The target is an ASCH domain-containing protein from Vibrio.

Target sequence: MNTTLQTPKLHNVKIKPEYLNAVVDGKKNFEIRKNDRGYRVGDRVRMSDGDRFVIVRIKYITDYAQTDNHIVFSFDWIQGGIEQIRKQDEAPKMGADSSMKAFVLCQDCLKVMHYTHERHNEDEFCTCGGQLCGCDDCQSEAAKRVVSGAKVFV

Starting binder sequence: NEIDIIFSRLSEKDRDNVIVFIEQIRDYVEQDEDDEDYLSPEYAAKMLITVFEKQFGLSLREALIILEALDDDGMSKVKEYMRKELEKQ

In silico complex, binder last:
Amino acid sequence: MNTTLQTPKLHNVKIKPEYLNAVVDGKKNFEIRKNDRGYRVGDRVRMSDGDRFVIVRIKYITDYAQTDNHIVFSFDWIQGGIEQIRKQDEAPKMGADSSMKAFVLCQDCLKVMHYTHERHNEDEFCTCGGQLCGCDDCQSEAAKRVVSGAKVFV
Amino acid sequence: NEIDIIFSRLSEKDRDNVIVFIEQIRDYVEQDEDDEDYLSPEYAAKMLITVFEKQFGLSLREALIILEALDDDGMSKVKEYMRKELEKQ
């Protein structure tokens, strides 16, 4: 059942903007990559076009393409956001996704705002009157909207 | 009209993925041969055949029909290899 106890790796790769758009739109659920990184089912892949990024989890790897130079793997969306120009530190933050939130999403007008503990405690409603939500599904939807160009409000 | 029949059997998601997969293969085939991302037309053909069968349930003949309908000059050698493979059965 769970035959691997290995810690999932995070792979950082570049992606063309049009392919990133396709991932966000649900039109691209697989990736073709050079077979040089030890990709495994359950690993995460951070794909960046320099301005935006998405993080996906490898769902299935096709071994029929691995004997030459490339593999094909399918994936599920996890999250995304806007790329910072400066390098990020080597933080194991990917393993803390469930404990750290980036956004809240208004359930009525779909406005995306930055998550803060104080905002959740004091400002439970959007300016439009809608309820704000920071659950895992709403984190995923908010990230999709941000990567697609939605503004993030403070 | 043949491509319409094939596409009518695929979900909208699968149709989108088929198109994007072909576009990505074209990009890789068009790289310089010394590029890390380069994919030889022969290997690209094998990958298309296998992925279309395993991922989308498309036969080699159906895959060729789709590629021919999209009319991509950058894929001429890939199509040639696929036709050769079809002749082998």
């Amino acid at each position: 059942m769970n035959t691997t106890l290995q810690t999932p790796k995070l792979h950082n790769v570049k992606i063309k903007p049009e392919y990133l758009n396709a991932v966000v739109d649900g039109k691209k659920n697989f990736e073709i990559r050079k077979n040089d990184r030890g990709y495994r089912v359950g690993d995460r892949v951070r794909m960046s076009d320099g301005d935006r990024f998405v993080i996906v989890r490898i769902k299935y790897i096709t071994d029929y393409a691995q004997t030459d130079n490339h593999i094909v793997f399918s994936f599920d969306w996890i999250q995304g956001g806007i790329e910072q120009i400066r390098k990020q530190d080597e933080a194991p933050k990917m393993g803390a996704d469930s404990s750290m939130k980036a956004f809240v999403l208004c359930q009525d007008c779909l406005k995306v705002m930055h998550y803060t503990h104080e905002r959740h405690n004091e400002d439970e409603f959007c300016t439009c009157g809608g309820q704000l939500c920071g659950c895992d599904d709403c984190q995923s939807e908010a990230a999709k909207r941000v990567v697609s160009g939605a503004k993030v409000f403070v | 009209n043949e491509i319409d029949i094939i596409f009518s059997r695929l979900s909208e998601k699968d149709r989108d993925n088929v198109i994007v997969f072909i576009e990505q293969i074209r990009d890789y085939v068009e790289q310089d041969e010394d590029d890390e991302d380069y994919l030889s037309p022969e290997y690209a053909a094998k990958m298309l055949i296998t992925v279309f069968e395993k991922q989308f349930g498309l036969s080699l003949r159906e895959a060729l029909i789709i590629l021919e309908a999209l009319d991509d000059d950058g894929m001429s050698k890939v199509k040639e290899y696929m036709r050769k493979e079809l002749e082998k059965q």

Every structure described here, and every effect on binding, comes from a structure prediction model's assessment of the interface; nothing was measured in the laboratory.

## Mutant 1: position 55

The predicted interface with methionine in place of Gln55 is likely far better than that of the starting design, so this substitution is carried forward. Position 55 lies on the binder's third helix. Gln55 has no steady contact with the target, whereas Met55 rests against the target's Tyr60 and Ser74. Nearby, the binder's Lys54 also comes to touch Tyr60. A few contacts on the second helix are lost, including those of Asn17 with the target's Phe30 and Val20 with Tyr19. The likely reason for the gain is that a flexible, nonpolar side chain suits the space beside an aromatic residue better than a polar amide that was making no contact.

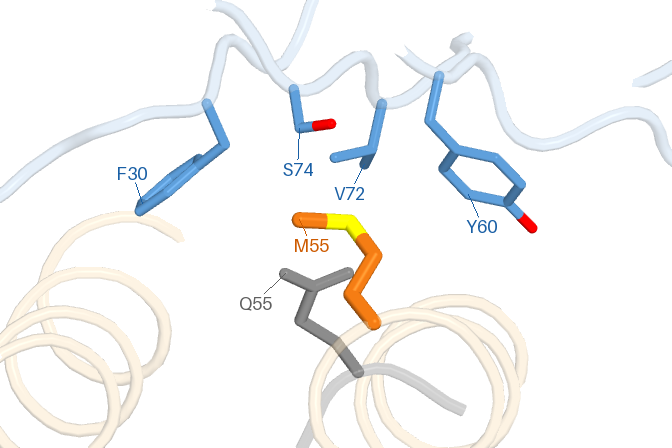
Methionine in place of Gln55, with the old side chain in gray, the new one in orange and the target's Phe30, Tyr60, Val72 and Ser74 in blue. Only one of the repeated predictions is pictured each time, with dashes for its possible hydrogen bonds; the description keeps to bonds found in a majority of the models.

## Mutant 2: position 55 again

With tryptophan in place of Met55, predicted binding comes out weaker than for the best design so far, and Met55 is kept. The contacts alone would not suggest this. Trp55 still touches the target's Tyr60 and Ser74, and it adds Phe30, Thr62, Val72 and Phe73. The binder's Tyr28 also gains a side-chain hydrogen bond to the backbone of the target's Ile32, while Lys54 loses its contact with Tyr60. Perhaps the large, rigid ring system costs more to accommodate than its extra contacts return.

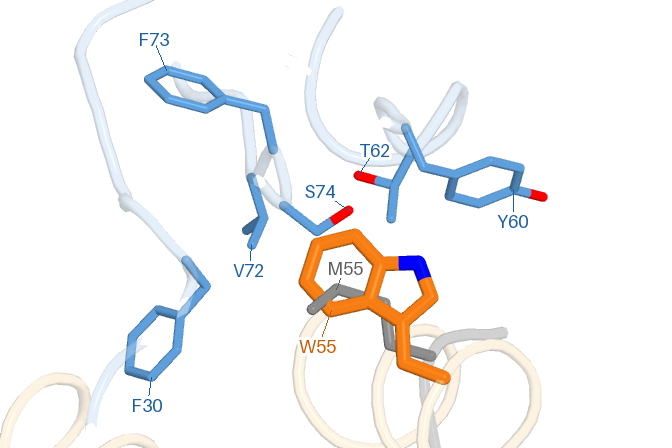
Tryptophan in place of Met55, shown with the target's Phe30, Tyr60, Thr62, Val72, Phe73 and Ser74.

## Mutant 3: positions 43 and 47

Swap in glutamate for Tyr43 and leucine for Met47, and the binder ends up a stronger one by prediction. Both substitutions, on the third helix, are carried forward. Tyr43 touches the target's Asp68 and His70 and hydrogen-bonds to the backbone of His70. Glu43 keeps that bond, adds one to the backbone of Asn69, and touches all three residues, although its negative charge sits close to that of Asp68. The binder's Lys46 now forms a salt bridge with Asp68, which may offset that repulsion. Leu47 keeps only the contact with the target's Val72, where Met47 also reached Ile32 and His70. The two substitutions came together, so their shares cannot be separated.

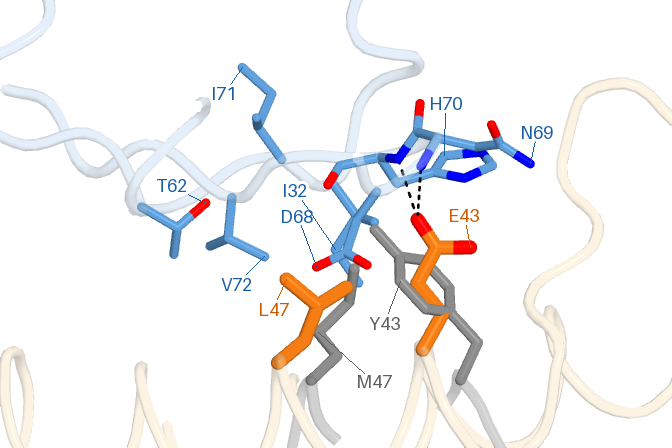
Glutamate in place of Tyr43 and leucine in place of Met47, shown with the target's Ile32, Thr62, Asp68, Asn69, His70, Ile71 and Val72.

## Mutant 4: positions 39 and 43

Regarding the target, the mutant with valine in place of Leu39 and lysine in place of Glu43 is predicted to be a far worse binder than the best design so far, and neither substitution is kept. Position 39 is in the loop before the third helix, where Val39, like Leu39, touches the target's His70. The larger changes are at position 43: Lys43 touches only Asn69, and both backbone hydrogen bonds are gone. The salt bridge between the binder's Lys46 and the target's Asp68 also disappears, as does Leu47's contact with Val72. A second lysine may compete with Lys46 for the acidic Asp68, but the pair leaves the cause unresolved.

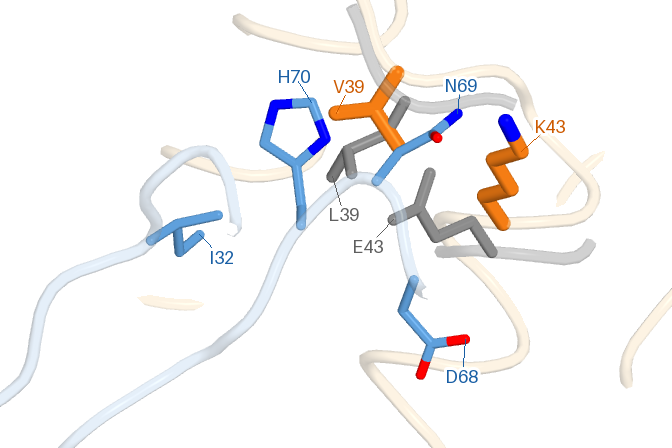
Valine in place of Leu39 and lysine in place of Glu43, shown with the target's Ile32, Asp68, Asn69 and His70.

## Mutant 5: positions 39 and 62

A curator's note: with isoleucine in place of Leu39 and aspartate in place of Glu62, the binder plausibly binds the target about the same, as far as the model can tell. The best design so far stays as it was. Ile39 touches the target's His70 just as Leu39 does. Position 62, on the fourth helix, has no steady contact with the target before or after the substitution. The result is unsurprising: isoleucine matches leucine in size and greasiness, and aspartate keeps the negative charge of glutamate.

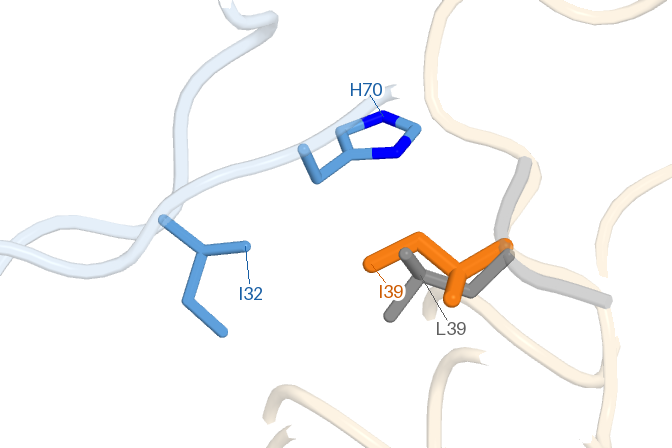
Isoleucine in place of Leu39, shown with the target's Ile32 and His70.

## Mutant 6: positions 37 and 43

The predicted interface with threonine in place of Asp37 and glutamine in place of Glu43 is likely worse than that of the best design so far, so neither substitution is kept. Asp37, in the loop, makes only a marginal contact with the target's His70, and Thr37 makes none. Gln43 merely grazes Asn69 and His70, without the hydrogen bonds of Glu43. Lys46 loses its salt bridge with the target's Asp68, and Met55 its contact with Ser74. A new salt bridge between the binder's Asp27 and the target's Lys16 does not make up the difference. Losing the negative charge at position 43 may matter, though the substitution at 37 could contribute.

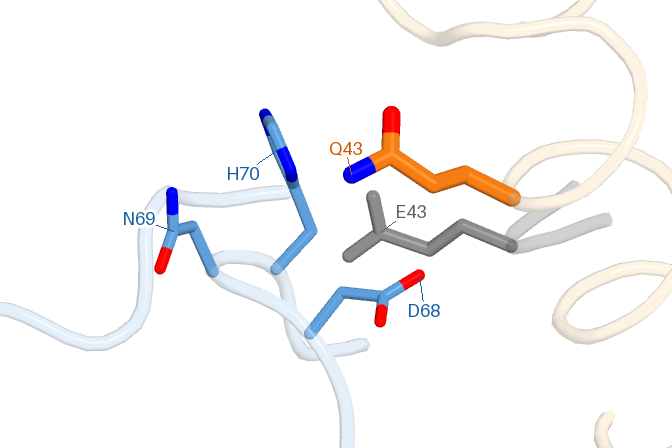
Glutamine in place of Glu43, shown with the target's Asp68, Asn69 and His70.

## Mutant 7: position 39

With methionine in place of Leu39, predicted binding comes out about equal to that of the best design so far, and Leu39 stays. Met39 keeps the contact with the target's His70. Two hydrogen bonds appear elsewhere: one from the side chain of the binder's Tyr28 to the backbone of Ile32, and one between the backbone of the binder's Glu36 and the target's Lys34. Neither brings a predicted gain. Methionine, like leucine, is nonpolar and of moderate size, which probably explains why the exchange is tolerated.

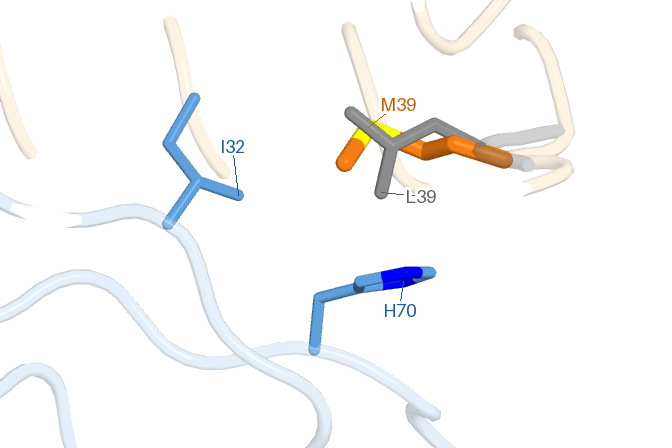
Methionine in place of Leu39, shown with the target's Ile32 and His70.

## Mutant 8: position 36

Swap in tyrosine for Glu36 and the binder ends up binding, by prediction, much like the best design so far, which is left unchanged. In the loop, Glu36 makes only slight contact with the target's Lys34 and His70. Tyr36 lies more firmly against Lys34 and hydrogen-bonds to the target's Asp36. The contacts do not explain why these additions bring no gain; this may simply be a spot at the margin of the interface.

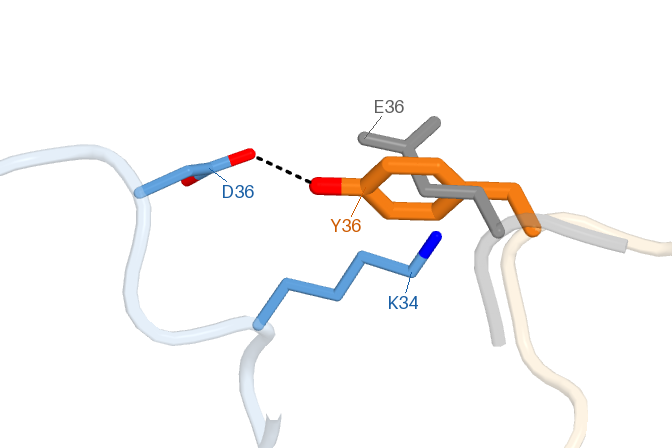
Tyrosine in place of Glu36, shown with the target's Lys34 and Asp36.

## Mutant 9: position 21

Regarding the target, the mutant with tyrosine in place of Phe21 is predicted to be a far worse binder than the best design so far, and Phe21 is retained. On the second helix, Phe21 touches the target's Phe30, Ile32 and Val72. Tyr21 keeps the first two but loses Val72. Farther away, Glu43 loses its hydrogen bonds to the backbone of Asn69 and His70. The two side chains differ by a single hydroxyl group, so the likely problem is a polar group brought into nonpolar surroundings.

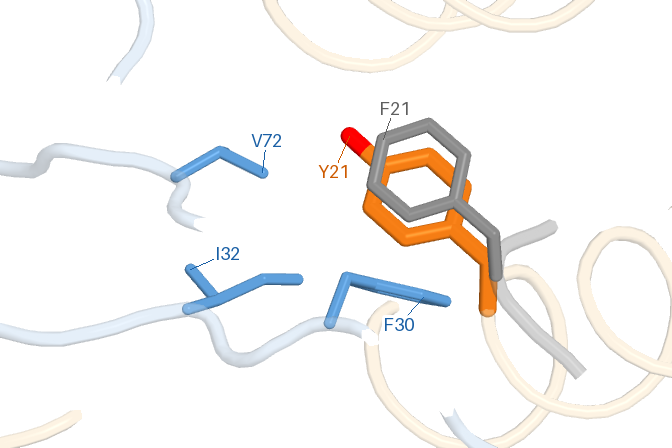
Tyrosine in place of Phe21, shown with the target's Phe30, Ile32 and Val72.

## Mutant 10: position 16

A curator's note: with lysine in place of Asp16, the binder plausibly binds the target about the same in the model's view, and Asp16 stays. This second-helix residue touches the target's Lys27 before and after the substitution. Putting a positive charge beside a lysine might be expected to hurt, yet no clear penalty is predicted. Perhaps the charges here are too exposed to solvent to count for much.

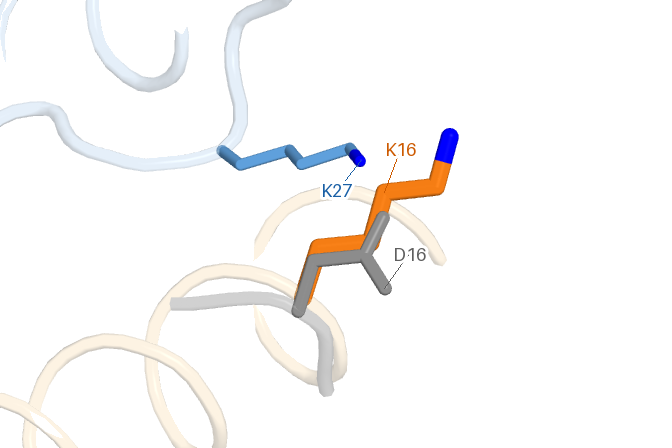
Lysine in place of Asp16, shown with the target's Lys27.

## Mutant 11: positions 17 and 21

The predicted interface with proline in place of Asn17 and threonine in place of Phe21 is likely far worse than that of the best design so far, and neither substitution is kept. Asn17 touches the target's Lys28 and hydrogen-bonds to both the side chain and the backbone of Asn29. Pro17 touches only Lys27. Thr21 retains Phe30 but loses Ile32 and Val72, and the whole binder shifts on the target. Proline's side chain cannot hydrogen-bond and threonine is much smaller than phenylalanine, so either may be to blame.

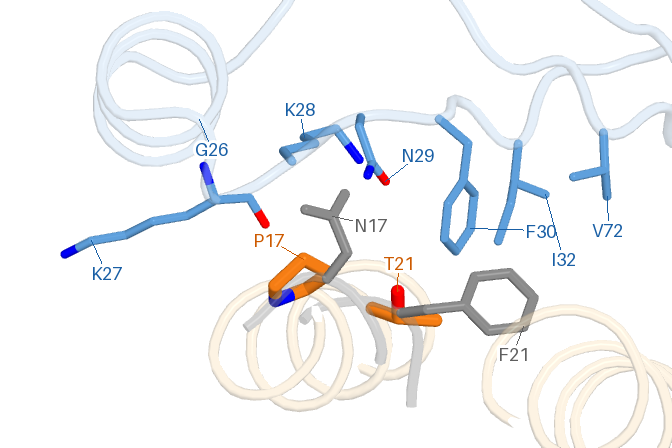
Proline in place of Asn17 and threonine in place of Phe21, shown with the target's Gly26, Lys27, Lys28, Asn29, Phe30, Ile32 and Val72.

## Mutant 12: positions 17 and 21 again

With phenylalanine in place of Asn17 and histidine in place of Phe21, predicted binding comes out far weaker than for the best design so far, which remains in place. The model finds no binding arrangement it can trust, so the new contacts cannot be read. What is at stake is clear from the old ones: Asn17's hydrogen bonds to Asn29, and Phe21's contacts with Phe30, Ile32 and Val72. Phenylalanine cannot replace those side-chain hydrogen bonds, and histidine is more polar than the residue it replaces.

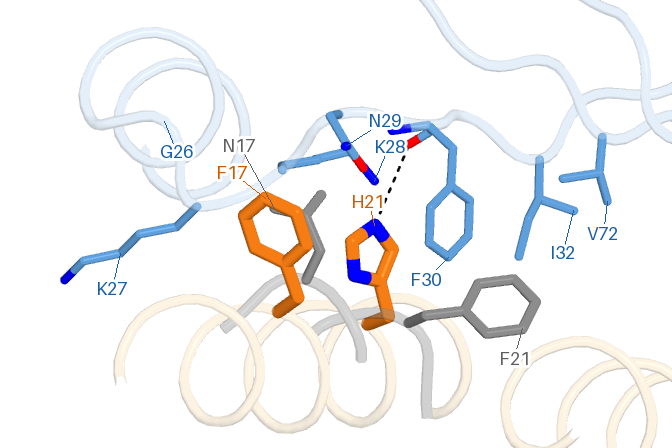
Phenylalanine in place of Asn17 and histidine in place of Phe21, shown with the target's Gly26, Lys27, Lys28, Asn29, Phe30, Ile32 and Val72.

## Mutant 13: positions 17 and 38

Swap in leucine for Asn17 and serine for Tyr38, and the binder ends up a far weaker one by prediction; both substitutions are dropped. Again the model gives no dependable placement of the binder. Tyr38, in the loop, has only a slight contact with the target's His70, while Asn17 has its hydrogen bonds to Asn29. Leucine is similar in size to asparagine but cannot form such bonds, which makes position 17 the likelier source of the loss, though not a proven one.

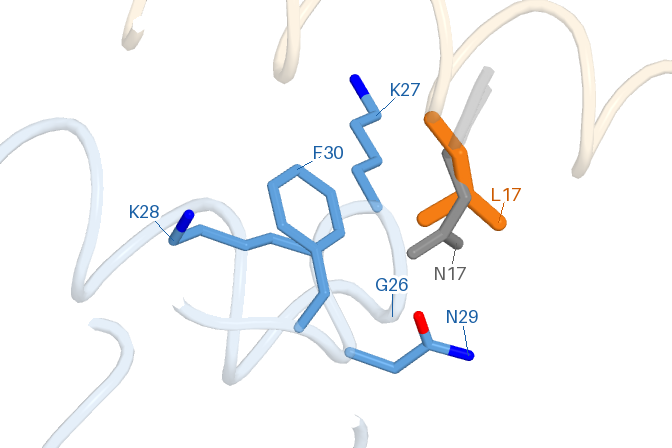
Leucine in place of Asn17, shown with the target's Gly26, Lys27, Lys28, Asn29 and Phe30.

## Mutant 14: positions 25 and 51

Regarding the target, the mutant with aspartate in place of Ile25 and leucine in place of Val51 is predicted to be a far worse binder than the best design so far, and it is set aside. Ile25, on the second helix, touches the target's Ile32; Val51, on the third, touches Val72. No reliable arrangement emerges for the mutant. A charged side chain facing Ile32 is the more obvious fault, since leucine remains nonpolar, but the two were not tested apart.

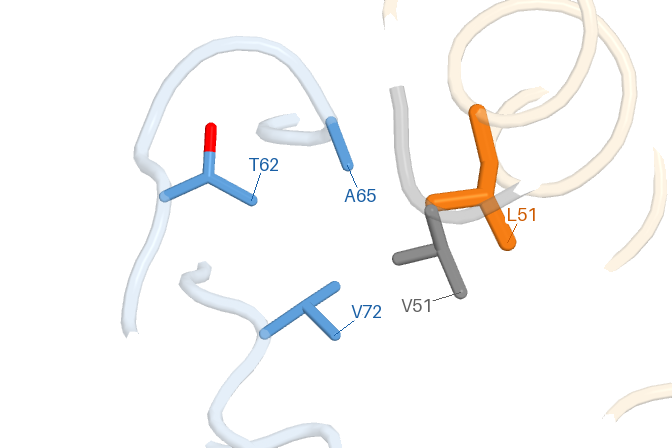
Leucine in place of Val51, shown with the target's Thr62, Ala65 and Val72.

## Mutant 15: position 39 once more

A curator's note: with phenylalanine in place of Leu39, the binder plausibly binds the target far worse, according to the model, and Leu39 is kept. Phe39 touches the target's His70 and also gains Ile32. Elsewhere, however, Glu43 loses its hydrogen bonds to the backbone of Asn69 and His70, and Thr50 loses its contact with Thr62. The bulky ring may push the neighboring third helix out of its preferred position.

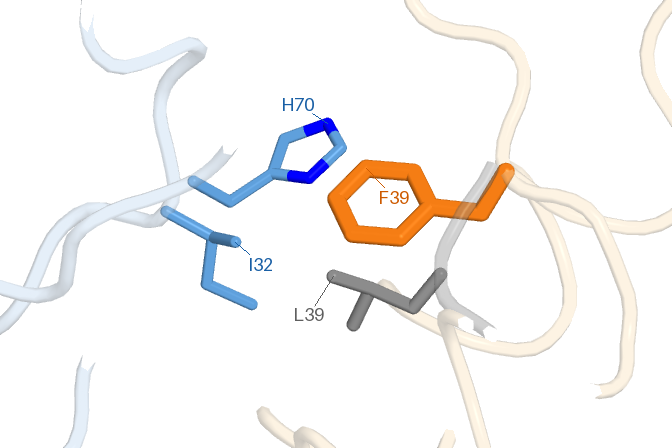
Phenylalanine in place of Leu39, shown with the target's Ile32 and His70.

## The final design

The best design overall is mutant 3, which combines Met55, Glu43 and Leu47. It is predicted to bind far better than the starting design.

Final binder sequence: NEIDIIFSRLSEKDRDNVIVFIEQIRDYVEQDEDDEDYLSPEEAAKLLITVFEKMFGLSLREALIILEALDDDGMSKVKEYMRKELEKQ

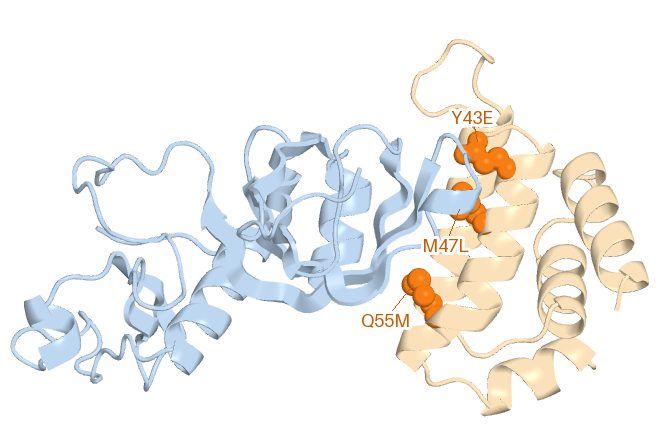
The whole final complex, with the target in pale blue, the binder in pale orange and the side chains that differ from the starting design as orange spheres.

## What this target wants from a binder

The predictions favor a nonpolar center with polar contacts around it. On the second helix, position 21 calls for phenylalanine against the target's Phe30, Ile32 and Val72; even tyrosine alone is predicted to be far worse. On the third helix, position 55 favors methionine beside Tyr60 and Ser74, over both a polar glutamine and a bulkier tryptophan. Position 39 accepts leucine or methionine, and apparently isoleucine, against His70, but not phenylalanine. Valine there failed only alongside a change at position 43.

At the edges, asparagine at position 17 appears valuable for its hydrogen bonds to Asn29: all three replacements fared far worse, though each came with a second substitution. Glutamate at position 43 looks best placed to bond with the backbone of Asn69 and His70, with Lys46 pairing with Asp68. Lysine and glutamine at 43 both did worse, again in pairs. Positions 16 and 36 seem tolerant and offer little to gain.

The things to avoid are extra polarity at position 21, excess bulk at 39 and 55, and probably a charge at position 25, facing Ile32. More contacts do not guarantee a better prediction, as tryptophan at position 55 shows.